The starting design is a 63-residue helical minibinder, modelled with its first two helices against a type II toxin-antitoxin system RelE/ParE family toxin from Pseudomonadota. All structures and effects on binding described here are computed, not measured.

Target sequence: MRLVPAARDDLRDIRIYSKAAFGAVAARAYLNGLRTVFDLLVDHPSVGIAERDLGEDIRSHGFRSHRVYYIAGPYGVRVIRILHHTRDVMLAIGGGA

Starting design: SESPTEFRVRIGFILVEALGLKLSPVEKARRMLRIARRSKDRSPRARALKRRLERLYARARAQ

Structure prediction before any mutation:
């Protein structure tokens, strides 16, 4: 399993944001949950949703406020991005309803 | 707010960049249009985005 550079940056940003917003203990738990998702994708690369409109081998798997986008290829799993689901977050800022 | 189709097209662009794909303007337009056309979203924003992408694709092909 491999994270492309942009996905490594996403993981770093999630760590920083989560620590600032929820504290170190919560941030560590969140990142451990993401690592469990990565382990699941390695063992069961077809478990995610096929994203056929985005690309032939592109799949995604949700985890809390994020969605992991990955390629399930013949040489293993490559995580492309870990994106926040922004459409639901707009309601949390109190002005998006 | 962003329609489901606009969101999907944005994801498509983000993934192209993250993968380091070196796409010509024609190839980018074709890929984004394919994403928009596969959407089941019938909203006015989705239809407007489809029309913009069709015009972009036609222009890129003409070059």
């Amino acid at each position: 399993m491999r994270l492309v550079p942009a996905a490594r940056d996403d993981l770093r940003d999630i760590r920083i944001y989560s620590k600032a917003a929820f504290g170190a203990v919560a941030a560590r738990a969140y990142l451990n949950g993401l690592r469990t998702v990565f382990d699941l994708l390695v063992d069961h690369p077809s478990v995610g949703i096929a994203e056929r409109d985005l690309g032939e081998d592109i799949r995604s798997h949700g985890f809390r406020s994020h969605r992991v986008y990955y390629i399930a290829g013949p040489y293993g799993v490559r995580v492309i991005r870990i994106l926040h689901h922004t459409r639901d977050v707009m309601l949390a800022i109190g002005g998006g309803a | 707010s962003e329609s489901p189709t606009e969101f999907r097209v944005r994801i498509g662009f983000i993934l192209v960049e993250a993968l380091g794909l070196k796409l010509s303007p024609v190839e980018k337009a074709r890929r984004m249009l394919r994403i928009a056309r596969r959407s089941k979203d019938r909203s006015p924003r989705a239809r407007a985005l489809k029309r913009r992408l069709e015009r972009l694709y036609a222009r890129a092909r003409a070059q």

On the binder's first helix, Ile11, Ile14, Leu15, Ala18 and Leu19 cover a largely hydrophobic patch formed by target Leu54, Ile58, Tyr69, Ile71, Ile80, Arg81 and Leu83. Binder Arg8 pairs with target Glu51 and Asp53, while binder Phe7 rests against target Arg87. The second helix brings Arg31, Ile35 and Arg38 up to target Asp53 and Leu54.

Trial 1 puts asparagine in place of Ile14 and lysine in place of Leu15. Ile14 touches target Arg81 and Leu83, and Leu15 nestles among target Leu54, Ile58, Tyr69, Ile80 and Arg81. Predicted affinity decreases sharply from the start. The model finds no reliable binding position, probably because polar groups are costly to bury here, though the two mutations cannot be judged separately.

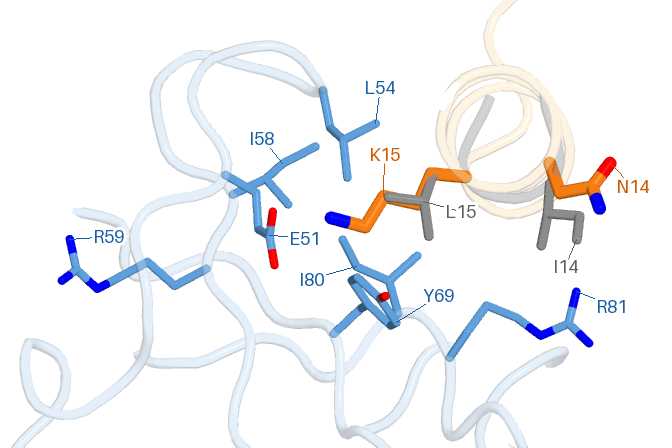
Asn14 and Lys15 are laid onto the earlier pose, with old side chains gray, new ones orange, and target residues including Leu54, Tyr69 and Arg81 blue. Dashes in these pictures mark polar contacts in a single prediction; the text goes by what most predictions agree on, which may be fewer bonds.

Trial 2 tries tyrosine in place of Ala18, whose methyl group lies against target Arg81. This is a far poorer predicted binder than the incumbent, the best design so far. No dependable pose emerges, and the likely explanation is too little room for an aromatic ring.

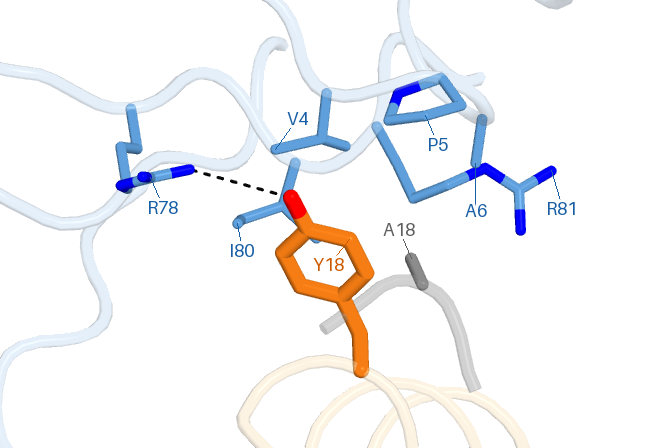
Tyrosine replaces Ala18 near target Ala6, Arg78, Ile80 and Arg81.

In trial 3, valine goes in place of Arg31, which hydrogen-bonds to the backbone of target Leu54. The variant scores far below the incumbent and cannot be placed with confidence. Valine's short side chain has no hydrogen-bond donor, so losing that link may be responsible.

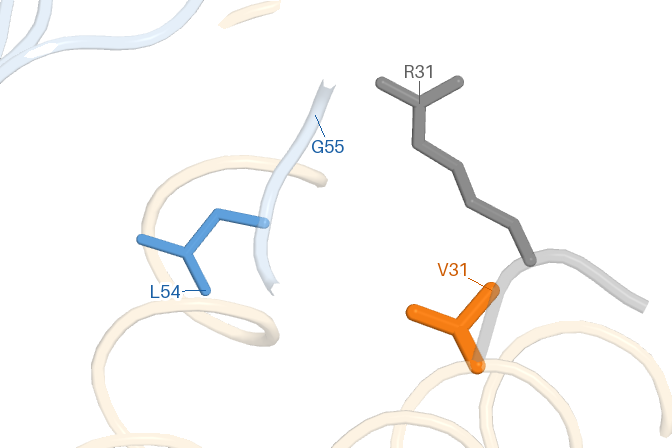
Valine replaces Arg31 beside target Leu54 and Gly55.

Trial 4 has glutamine in place of Glu2, a residue in the binder's opening loop that only grazes target Arg87. Predicted affinity increases, and this variant becomes the incumbent. Gln2 makes just a glancing contact with target Val89, so the contacts do not explain the gain.

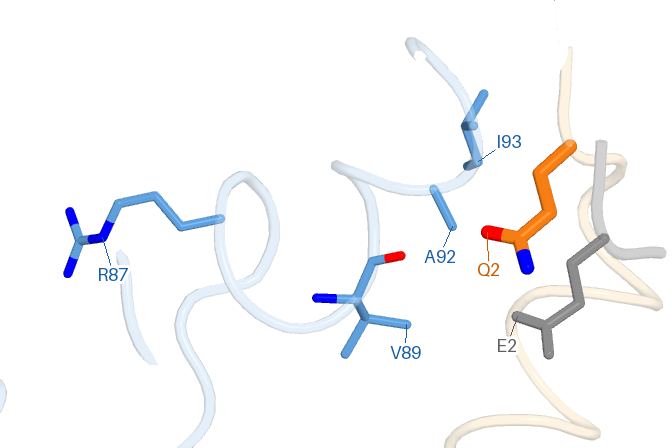
Glutamine replaces Glu2, shown with target Arg87, Val89, Ala92 and Ile93.

With Gln2 carried forward, trial 5 combines phenylalanine in place of Arg10 with isoleucine in place of Leu19. Arg10 brushes target Ala92, while Leu19 sits on target Ile71 and Ile80. By the model, the result is much less likely to bind. There is no trustworthy pose to inspect, and the cause could be the lost charge at position 10, the different branching at 19, or both.

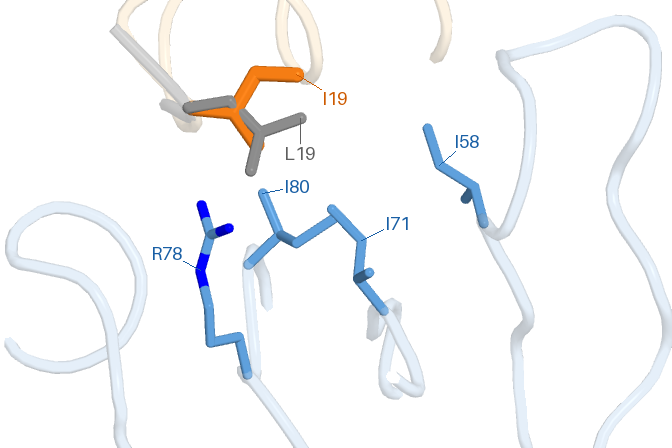
Isoleucine replaces Leu19 near target Ile58, Ile71 and Ile80.

Trial 6 puts aspartate in place of Leu15, amid target Leu54, Ile58, Tyr69, Ile80 and Arg81. The mutation is predicted to weaken binding greatly. The complex is no longer well defined, plausibly because a carboxylate must shed water to enter this mostly nonpolar site and fills it less well than leucine.

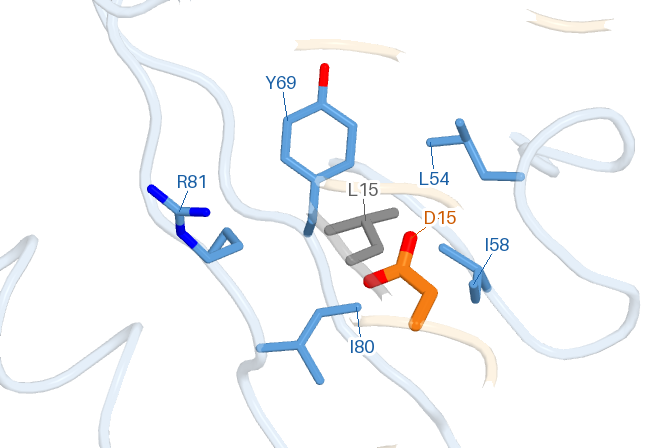
Aspartate replaces Leu15 among target Leu54, Ile58, Tyr69, Ile80 and Arg81.

Trial 7 uses lysine in place of Arg8, which forms salt bridges with target Glu51 and Asp53 and leans on Leu54. It scores below the incumbent. Lys8 keeps the salt bridges and the Leu54 contact, so no missing partner accounts for the drop. Arginine's broad guanidinium group may simply meet the carboxylates with better geometry.

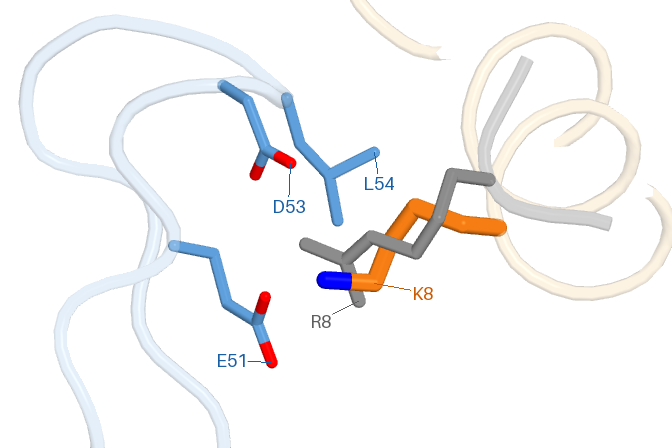
Lysine replaces Arg8 beside target Glu51, Asp53 and Leu54.

Trial 8 puts glycine in place of Arg8, the same partner of target Glu51, Asp53 and Leu54. Predicted affinity decreases steeply, and the binder's placement becomes uncertain. Glycine gives up the charge and reach that lysine retains, and it may also loosen the helix.

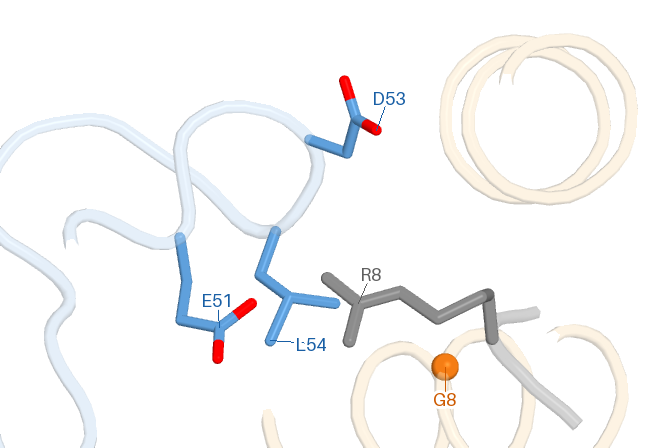
Glycine replaces Arg8, with target Glu51, Asp53 and Leu54 drawn.

Trial 9 introduces arginine in place of Ile35, which in the incumbent rests on target Asp53 and Leu54. The variant is a much poorer predicted binder, with no convincing pose. Despite the nearby aspartate, compact hydrophobic cover for Leu54 seems to matter more here than an added positive charge.

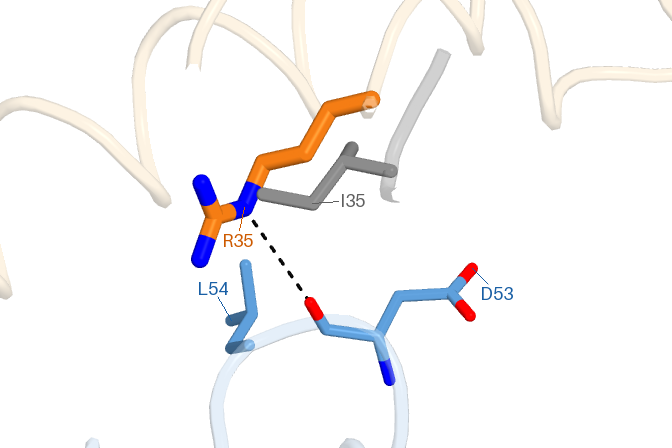
Arginine replaces Ile35 next to target Asp53 and Leu54.

In trial 10, isoleucine stands in place of Ala18, the residue against target Arg81. This design scores far below the incumbent, and its contacts cannot be read reliably. Taken with the tyrosine result, that suggests a tight approach where aliphatic bulk is as unwelcome as a ring.

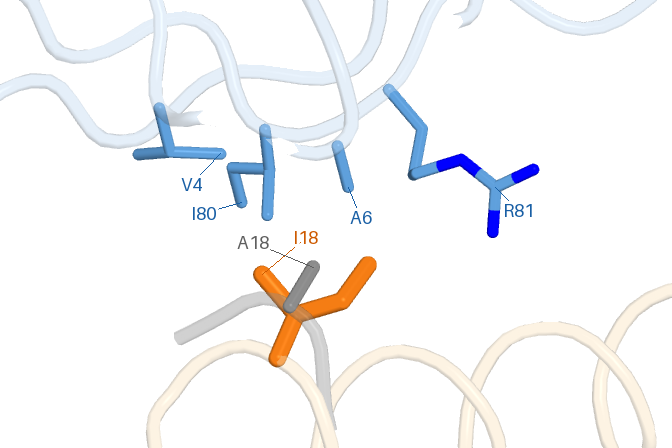
Isoleucine replaces Ala18 near target Val4, Ala6, Ile80 and Arg81.

Trial 11 puts glutamate in place of Arg38, which lies against target Asp53. Binding is predicted to weaken markedly. The model settles on no clear arrangement, perhaps because the reversed charge repels this acidic edge of the target.

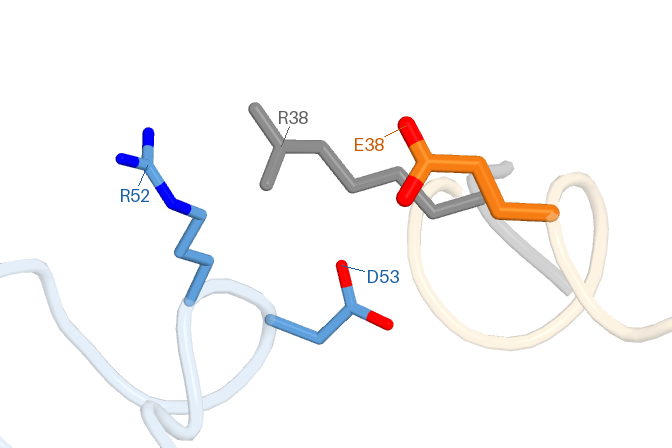
Glutamate replaces Arg38 beside target Arg52 and Asp53.

Trial 12 pairs methionine in place of Ser1 with alanine in place of Arg8. Ser1 has no consistent target contact, whereas Arg8 bridges to target Glu51 and Asp53 and touches Leu54. The model rates the variant far less likely to bind and cannot position it securely. Lost salt bridges would fit the glycine result, although an effect of Met1 is not excluded.

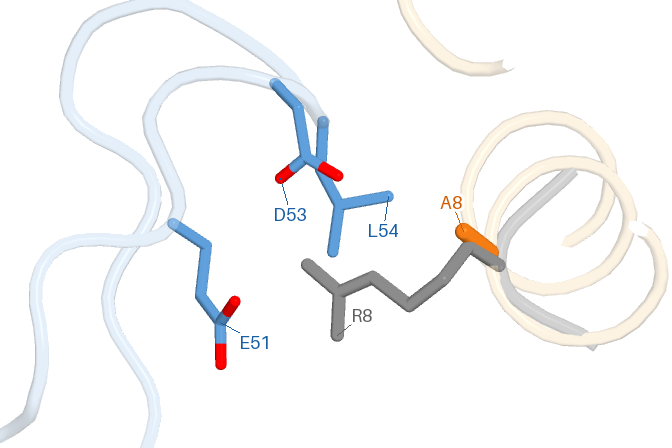
Alanine in place of Arg8 is laid onto the earlier pose near target Glu51, Asp53 and Leu54.

Trial 13 tests tyrosine in place of Leu19, which contacts target Ile71 and Ile80. Predicted affinity decreases by a wide margin, and no firm pose remains. A longer, rigid ring with a polar tip probably fits this aliphatic surface less well than leucine.

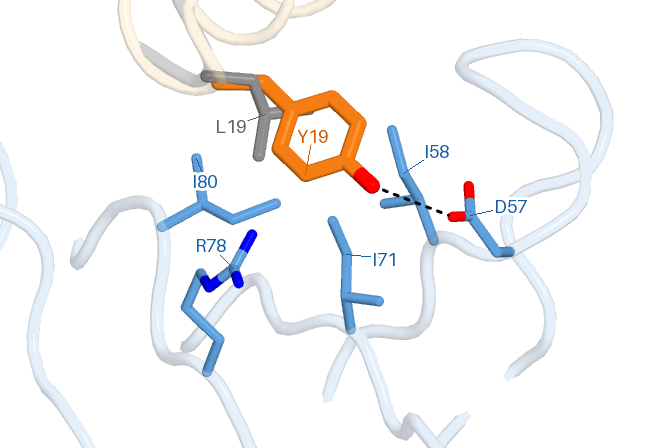
Tyrosine replaces Leu19 near target Ile58, Ile71, Arg78 and Ile80.

Trial 14 has alanine in place of Leu15 and glutamate in place of Leu19. Between them, these leucines cover target Leu54, Ile58, Tyr69, Ile71, Ile80 and Arg81. The pair scores far below the incumbent, leaving the binding mode unresolved. A cavity at position 15 and a charge against hydrophobic residues at 19 could each contribute.

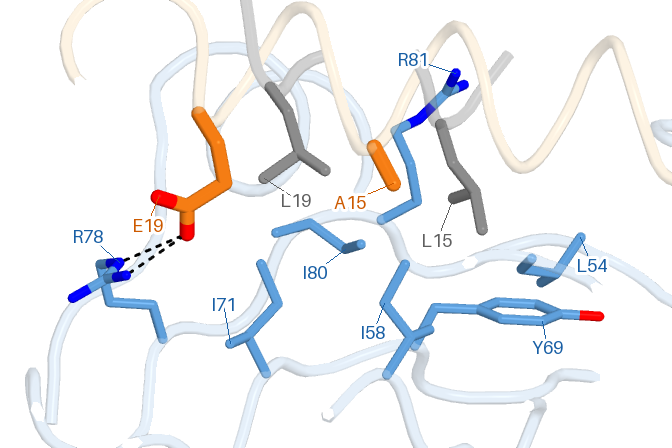
Alanine and glutamate replace Leu15 and Leu19 over target Leu54, Tyr69, Ile71 and Ile80.

Trial 15 puts arginine in place of Phe7, which in the incumbent touches target Val89. The variant is a better predicted binder and takes over as incumbent. Arg7 hydrogen-bonds to the backbone of target His84 and Arg87 and lies along His85 and Val89. Elsewhere, binder Gln2 picks up target Asp88, and binder Arg10 gains hydrogen bonds to the backbone of target Val89 and Leu91. Binder Ile11 loses contact with target Leu54, as does binder Ile14 with target Arg81. The likely advantage is that arginine can donate hydrogen bonds to the loop's carbonyl groups, which phenylalanine cannot.

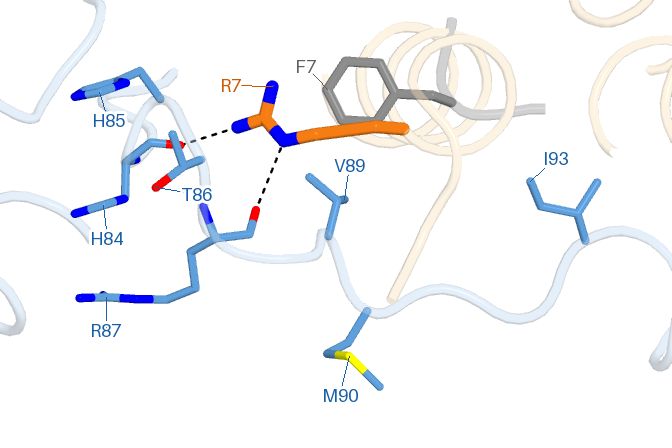
Arginine replaces Phe7 beside target His84, His85, Arg87 and Val89.

Keeping Gln2 and Arg7, trial 16 adds leucine in place of Phe13 and arginine in place of Ala58. Phe13 touches target Leu91, while Ala58, on the third helix, has no lasting contact with the target. Together the mutations are predicted to strengthen binding, and both are kept. Leu13 still meets Leu91, and Arg58 finds no steady partner on the target. Binder Met32 gains contact with target Ile93, while binder Arg10 loses its hydrogen bond to target Val89. The smaller leucine may let the target's tail settle differently, but neither mutation can be credited alone.

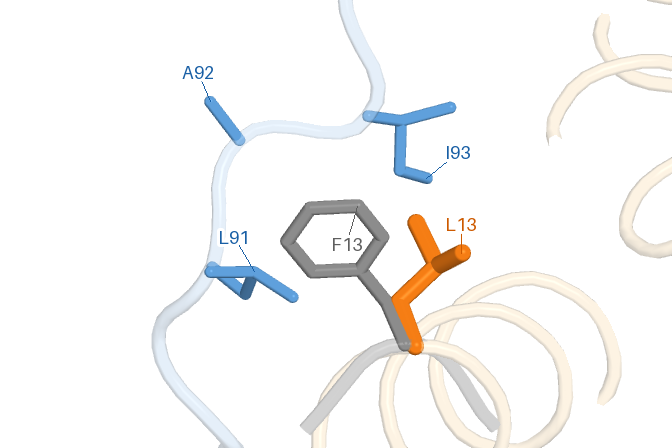
Leucine replaces Phe13 near target Leu91, Ala92 and Ile93.

The best design of the series is the trial 16 variant, carrying Gln2, Arg7, Leu13 and Arg58. It is a far better predicted binder than the start, and its interface is modelled with confidence.

Final design: SQSPTERRVRIGLILVEALGLKLSPVEKARRMLRIARRSKDRSPRARALKRRLERLYRRARAQ

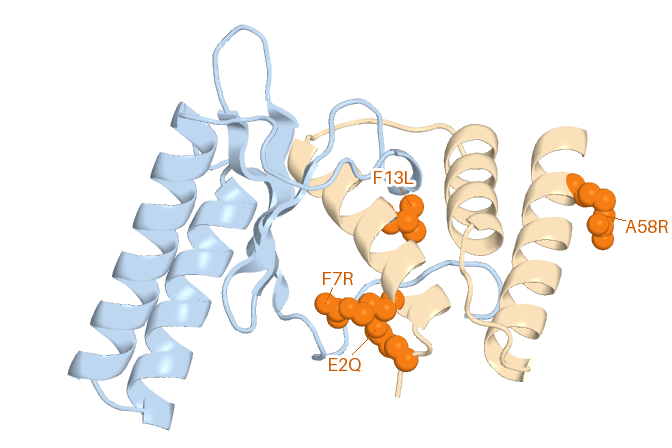
The final complex has the target in pale blue, the binder in pale orange, and side chains that differ from the start as orange spheres.

For this target, the predictions favor a helix with a closely fitted aliphatic face. Binder Leu15 occupies the center, among target Leu54, Ile58, Tyr69, Ile80 and Arg81, with binder Ile11 and Ile14 alongside. Position 19 prefers leucine to tyrosine over target Ile71 and Ile80, and position 18 appears to need a small residue such as alanine. At the target's acidic edge, around Glu51, Asp53 and Leu54, the model favors binder arginines at 8, 31 and 38 and isoleucine at 35. Even lysine is predicted to fall short at position 8.

The target's C-terminal loop appears to want both hydrogen-bond donors and nonpolar cover. Binder Gln2, Arg7 and Arg10 reach its backbone in the final model, while binder Leu13 and Ile14 meet target Leu91, and binder Val9, Met32 and Leu49 meet target Ile93, although none of these nonpolar residues is tested alone. The predictions argue against charge in the hydrophobic center, bulk at position 18, short side chains at 8 or 31, arginine at 35, and an acidic residue at 38.